Designing a minibinder against a Fusarium transcription factor domain

The surface the binder covers is mostly helical, with nonpolar side chains interspersed among polar and charged ones. It belongs to a transcription factor domain-containing protein from the Fusarium fujikuroi species complex, and the 66-residue minibinder lays two helices against it. Binding has not been measured: every structure and outcome here is computed.

Target sequence: MAALARRYRSQETLGLAFKEFSTALEQTNARLADPATATLNATLGAVFTLGLFESIVSTGQENINSWAAHTLGTIALLRLRGLQQFGDILSRRIHIHAAYNIRISCINRAVEVPQDLIQLEEDFYEAFNFPQAVRDHYSIMNRTCSSNAEFKNGLTTELIYGAIEAKRDTDLFIQGFSPSASPV

Starting binder sequence: DDDDEDREEERKFIERLLKLFFKIAAIIRQRRRERDDDDDDDAKLKIQEYIAKFLFEILIDLEKQV

Co-folded model of the target and the binder:
């Protein structure tokens, strides 16, 4: 009786979550179709939230396909947001987080980092001086993803040391591009 | 004003995302109670905590725009 009651409550909770997901998905699609709202931070936050929901409820091949579509869509949105996303602390933080989380997801799934992300970062590095330690760490993560795809290797000493250095330089990068407190 | 209406619509959108997020969190906690606590759910919980922080920071940033 107690196990059946827990399963019923779990199904009810999931049903309520699907309801909220459907509404949020419709609103997010509308925002993505409108250039005035597509590049807002809340729109990217919605993409993250919807992606997390799908990762929880999808299984097997459906999960892989959903993850791939979501990941490519996120990359396209990061490119659409343009160089102005590096103009304030919050927008810089979410960009770096998105790029990092895509890589962590690739490592966990033993798949290569999408070329679209690599190309986006190469294009933006010419226009924006990313710290070398971050660029080096992303290069190590890319190689780890390729190795995991072929041999399913775990973390390496090189990856661990690169992550420590990249975290330090990422924190400095975020602080160094904070706008001065000037009113307009 | 039109700016106030746009800000209120953005606020309502962010609040809906937080509502969905908390329902996701409830699902993750339920799944941890039903199985071992040493797998990919720990990584999902960390991602969940980050998303919540991000959504709250957007909401705070929106409230500062006057």
């Amino acid at each position: 009786m107690a196990a059946l009651a827990r399963r019923y409550r779990s199904q009810e909770t999931l049903g309520l979550a699907f309801k909220e997901f459907s509404t949020a998905l419709e609103q997010t699609n509308a925002r993505l179709a409108d250039p005035a709202t597509a590049t807002l931070n809340a729109t990217l936050g919605a993409v993250f939230t919807l992606g997390l929901f799908e990762s929880i409820v999808s299984t097997g091949q459906e999960n892989i396909n959903s993850w791939a579509a979501h990941t490519l869509g996120t990359i396209a949105l990061l490119r659409l947001r343009g160089l102005q996303q590096f103009g304030d602390i919050l927008s810089r933080r979410i960009h770096i987080h998105a790029a990092y989380n895509i890589r962590i997801s690739c490592i966990n799934r033993a798949v290569e980092v999408p070329q679209d992300l690599i190309q986006l970062e190469e294009d933006f590095y010419e226009a924006f001086n990313f710290p070398q330690a971050v660029r080096d760490h992303y290069s190590i993560m890319n190689r780890t993803c390729s190795s995991n795809a072929e041999f399913k290797n775990g973390l390496t000493t090189e990856l661990i040391y690169g992550a420590i250095e990249a975290k330090r330089d990422t924190d400095l990068f975020i602080q160094g591009f904070s706008p001065s407190a000037s009113p307009v | 004003d039109d700016d106030d209406e746009d800000r209120e619509e953005e606020r309502k959108f962010i609040e809906r995302l937080l509502k969905l997020f908390f329902k996701i969190a409830a699902i993750i906690r339920q799944r941890r109670r039903e199985r071992d606590d040493d797998d990919d759910d720990d990584a999902k919980l960390k991602i969940q905590e980050y998303i919540a922080k991000f959504l709250f920071e957007i909401l705070i940033d929106l409230e500062k725009q006057v």

Each mutant is made from, and compared with, the best design so far, called the template. Residues belong to the binder unless labelled as the target's.

Q: In the first helix, F13 rests against target Q27, R31, A42 and A46, and K19 forms a salt bridge with target E20. Would F13->Y with K19->W be predicted to disrupt binding?

A: Yes, predicted binding is disrupted, and the mutant cannot be placed reliably. Losing the charge pair may matter, but neither change is tested alone.

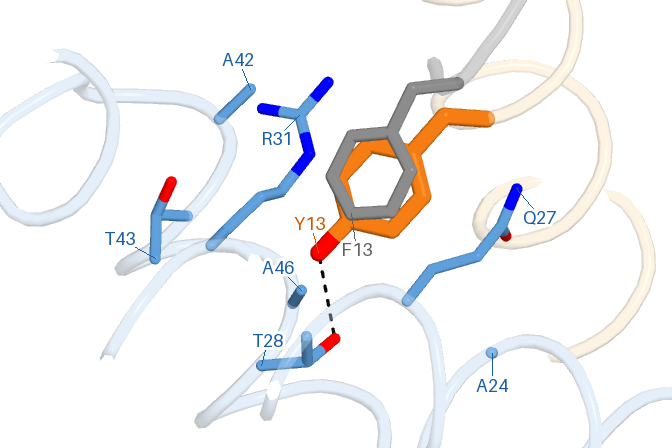
F13->Y beside target Q27, R31, A42 and A46, with the old side chain gray, the new one orange and target residues blue. Only one of the repeated predictions is pictured each time, with dashes for its possible hydrogen bonds; the text goes by what most predictions agree on, which may be fewer bonds.

Q: R33, in the first helix, has no lasting contact with the target. Would R33->E leave the binder binding any differently in the model?

A: No, essentially no differently, so the template stays. E33 is also out of contact, which probably makes its charge unimportant.

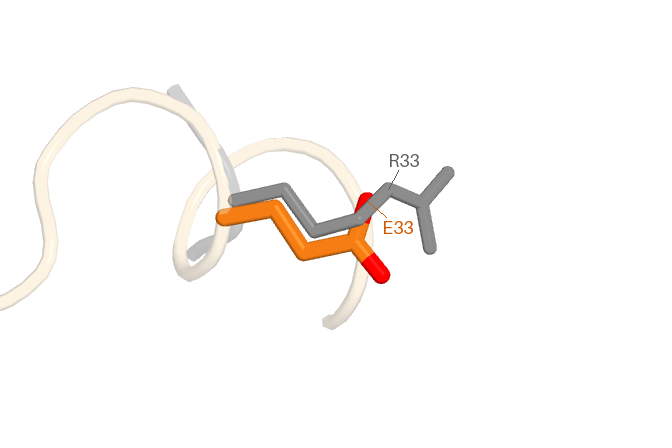
R33->E, with no target residue near enough to draw.

Q: Midway along the first helix, L20 touches target E20, F21, T49 and F53, while K23 lies against target L16, A17 and E20. Does L20->N with K23->F leave predicted binding unchanged?

A: No, it goes down, and no dependable arrangement emerges. Polar asparagine probably suits the target's aromatic rings poorly, though the bulky F23 may contribute.

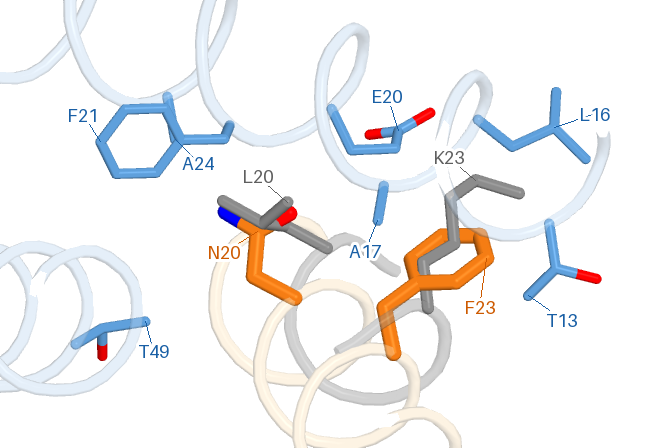
L20->N and K23->F among target L16, A17, E20, F21 and T49.

Q: F13 covers target Q27, R31, A42 and A46, and L55 in the second helix meets target G45. Is it true that F13->I with L55->K would leave predicted binding unaffected?

A: No, it would drop sharply, leaving the binder's position uncertain. Isoleucine may cover less than the ring, and lysine may bury an unpaired charge.

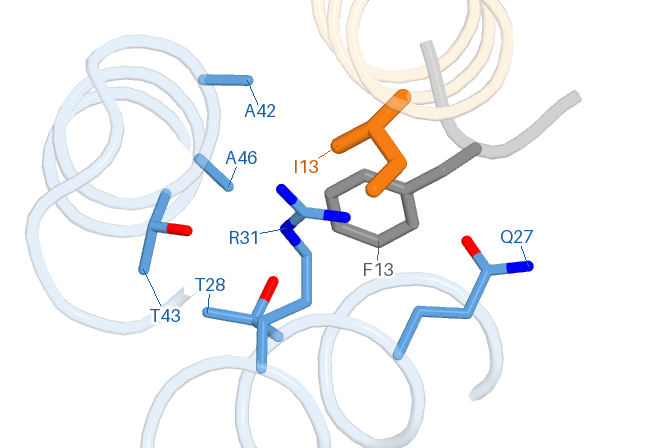
F13->I near target Q27, R31, A42 and A46.

Q: R16 pairs with target E20 and touches target T23, while E57 pairs with target R93. Is predicted binding gained or reduced with R16->W and E57->L?

A: Reduced, and the model settles on no clear placement. Each helix gives up a salt bridge, which nonpolar side chains cannot replace.

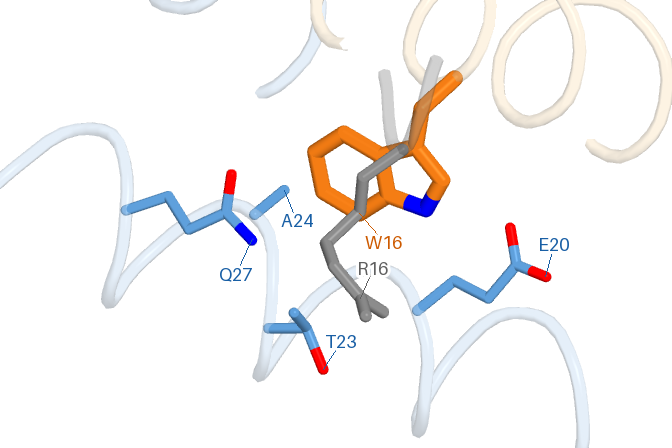
R16->W near target E20, T23, A24 and Q27.

Q: E10 and E57 form salt bridges with target R31 and R93, respectively. Would E10->L with E57->Y be expected to disrupt binding?

A: Yes, predicted binding weakens, again without a trustworthy structure. The target's arginines seem to favor acidic partners, although neither pair is isolated.

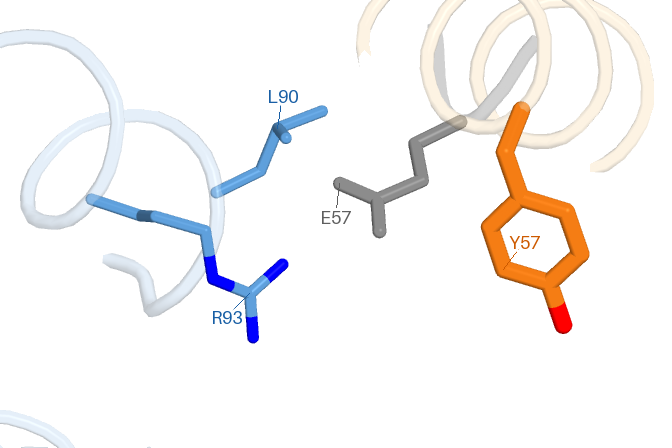
E57->Y near target L90 and R93, with the mutant overlaid on the template's pose.

Q: Q65, at the end of the second helix, makes no persistent contact. Would Q65->E make any difference to modelled binding?

A: No, essentially none, and the change is not kept. E65 likewise finds no regular partner, so the added charge probably has little to act on.

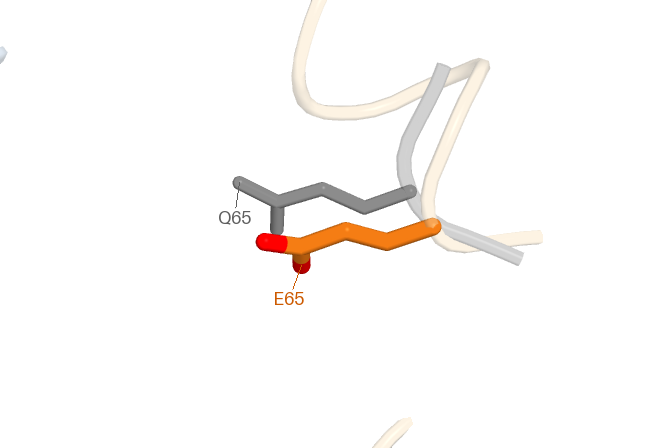
Q65->E, with no target residue in drawing range.

Q: The binder's R31 leans on target I56 and hydrogen-bonds to its backbone. Does R31->E leave predicted binding unchanged?

A: Yes, about unchanged, and the template stays. E31 only grazes target I56, suggesting that the hydrogen bond is dispensable here.

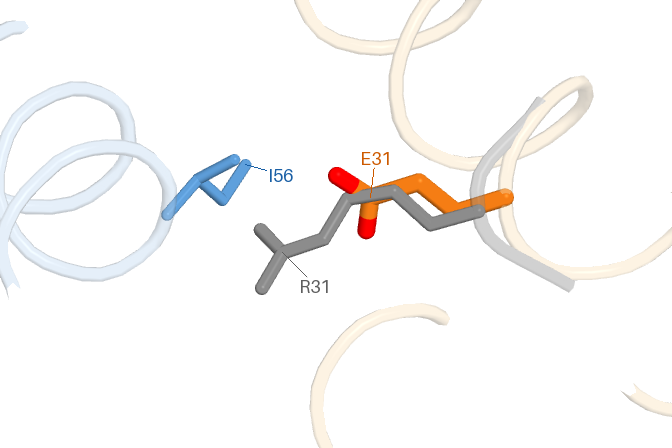
R31->E beside target I56.

Q: E9 in the first helix has no regular partner, and Y50 in the second rests on target H97. Is it true that E9->S with Y50->E would leave predicted binding unaffected?

A: No, it would rise, and this mutant becomes the template. S9 stays out of contact, while E50 still touches target H97 and adds a hydrogen bond to it. A carboxylate may suit that histidine better, but the two changes cannot be credited separately.

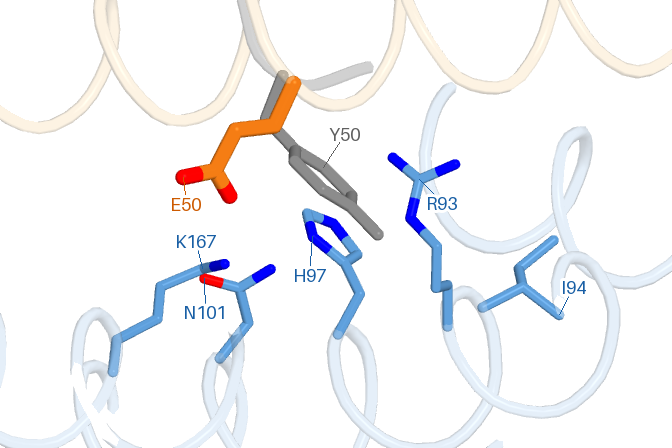
Y50->E near target R93, H97, N101 and K167.

Q: I27 touches target L14 and I56, and I51 in the second helix touches target F48 and L52. Is predicted binding gained or reduced with I27->W and I51->Y?

A: Gained, by a large margin, making this the new template. W27 keeps the same neighbors. Y51 keeps its own, reaches target N101 and hydrogen-bonds to the backbone of target F48, so it may provide both nonpolar cover and a polar anchor.

The binder also shifts. I47 meets target I104 and L55 meets target F48 and T49, while R31 leaves target I56 and E50 loses its packing against target H97.

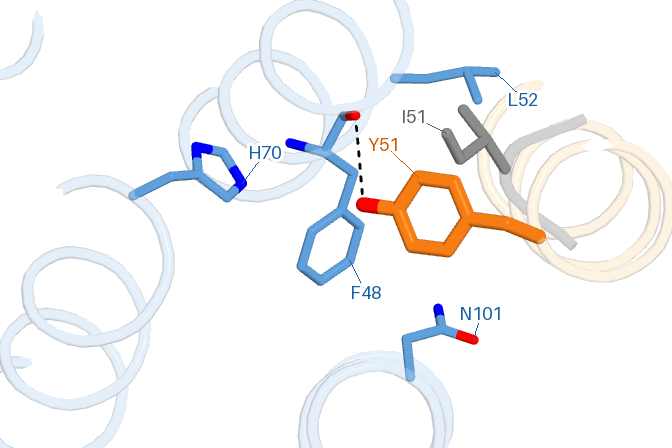
I51->Y near target F48, L52, H70 and N101, with the earlier binder overlaid on the new pose.

Q: F13 still covers target Q27, R31, A42 and A46, and K23 lies along target L16, A17 and E20. Would F13->Y with K23->M disrupt predicted binding?

A: No, it looks undisturbed, and neither change is kept. Both residues retain their neighbors, and Y13 adds a hydrogen bond to target T28. K19 gains a salt bridge with target E20 as L20 loses touch with that residue. Tolerance of Y13 casts suspicion on K19->W in the first mutant, although the template differs.

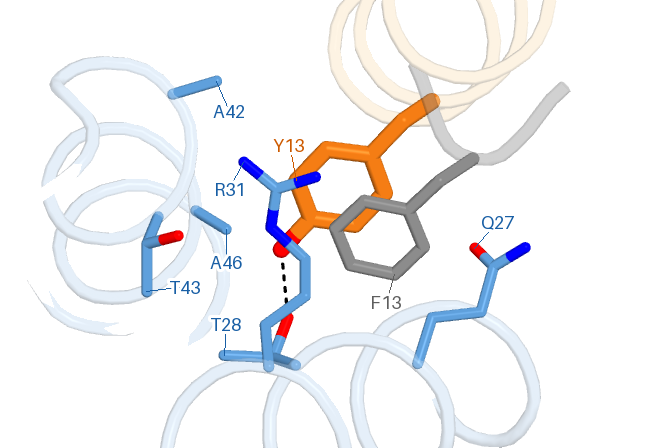
F13->Y near target Q27, T28, R31, A42 and A46.

Q: R16 now pairs with target E20, hydrogen-bonds to target Q27 and touches target T23 and A24. Q30 touches and hydrogen-bonds to target S10. Would R16->Y with Q30->L alter modelled binding?

A: Yes, it is much weaker, with no reliable placement. Lost polar links are a plausible cause. Both mutants with an aromatic residue at 16 fare worse, though each carries a second change.

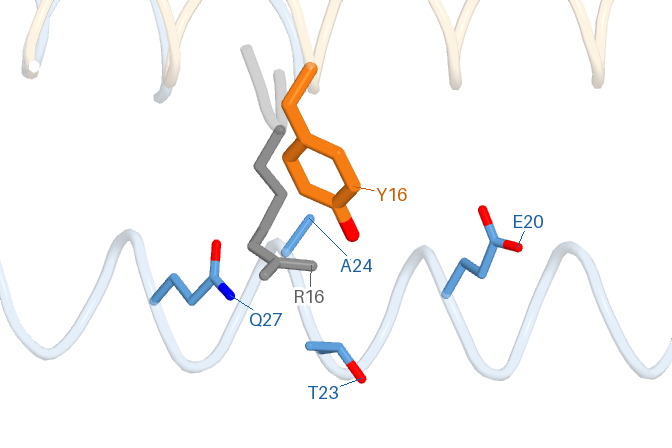
R16->Y near target E20, T23, A24 and Q27.

Q: E10 pairs with target R31, and I28 rests against target I56. Does E10->D with I28->D leave predicted binding unchanged?

A: No, it goes down steeply. Yet D10 keeps the salt bridge, D28 still touches target I56, and F21, W27 and L62 gain contacts with target L52, V57 and I94, respectively. The contacts alone do not explain the loss. Aspartate may destabilize the helix or sit badly against the target's isoleucine.

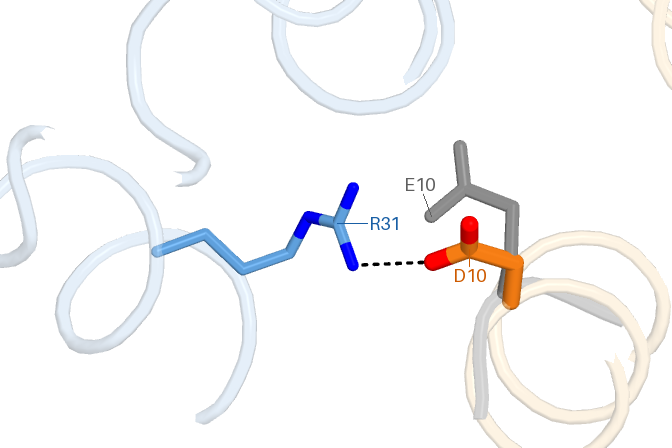
E10->D beside target R31, with the earlier binder overlaid on the new pose.

Q: I24 nestles against target L52, F53 and I56, while L59 in the second helix just brushes target T49. Is it true that I24->E with L59->M would leave predicted binding unaffected?

A: No, it would drop greatly, and the complex becomes uncertain. Burying a carboxylate among three hydrophobic residues is the likelier cause, since methionine resembles leucine.

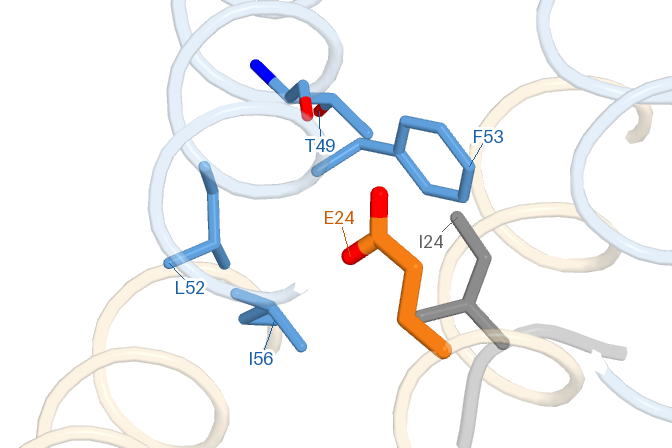
I24->E among target T49, L52, F53 and I56.

Q: W27 lies against target L14 and I56. Is predicted binding gained or reduced with W27->I?

A: Gained, and the change is kept. I27 touches the same residues, R31 regains its hydrogen bond to the backbone of target I56, and I47 leaves target I104. The smaller side chain may let the helix seat better. This reversal also isolates I51->Y as the source of the earlier large gain.

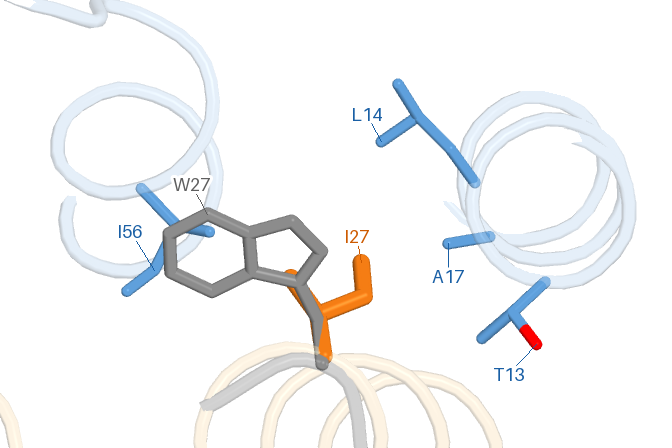
W27->I near target T13, L14, A17 and I56, with the earlier binder overlaid on the new pose.

This last mutant is the best design overall. It carries E9->S, Y50->E and I51->Y, and is predicted to bind far better than the start, with a confidently modelled interface.

Final binder sequence: DDDDEDRESERKFIERLLKLFFKIAAIIRQRRRERDDDDDDDAKLKIQEEYAKFLFEILIDLEKQV

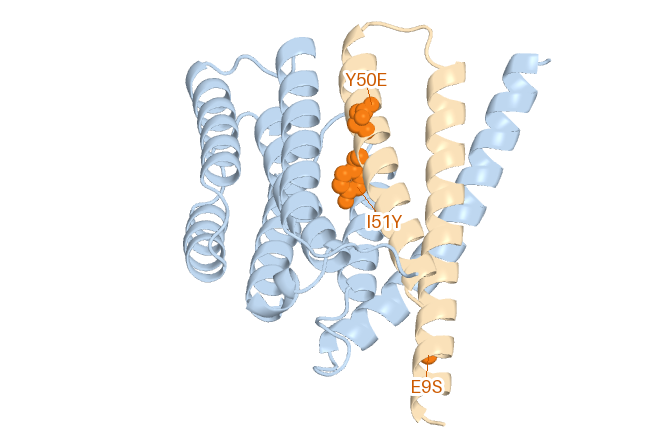
The final complex, with the target pale blue, the binder pale orange and side chains that differ from the start as orange spheres.

The predictions most clearly favor tyrosine at 51, where it touches target L52 and H97 and hydrogen-bonds to target N101 and the backbone of target F48. They also favor isoleucine over tryptophan at 27. Evidence from paired changes supports an aromatic ring at 13 and hydrophobic side chains at 20, 24, 28 and 55, the last four facing the target's patch around F21, F48, L52, F53 and I56.

Around that core, the predictions favor keeping E10, R16 and E57 opposite target R31, E20 and R93, along with K19 near target E20 and Q30 at target S10. Positions 31, 33 and 65 tolerate glutamate without benefit. They argue against putting charged or polar side chains into the hydrophobic core, trading salt bridges for bulk, and assuming that extra contacts make a better design.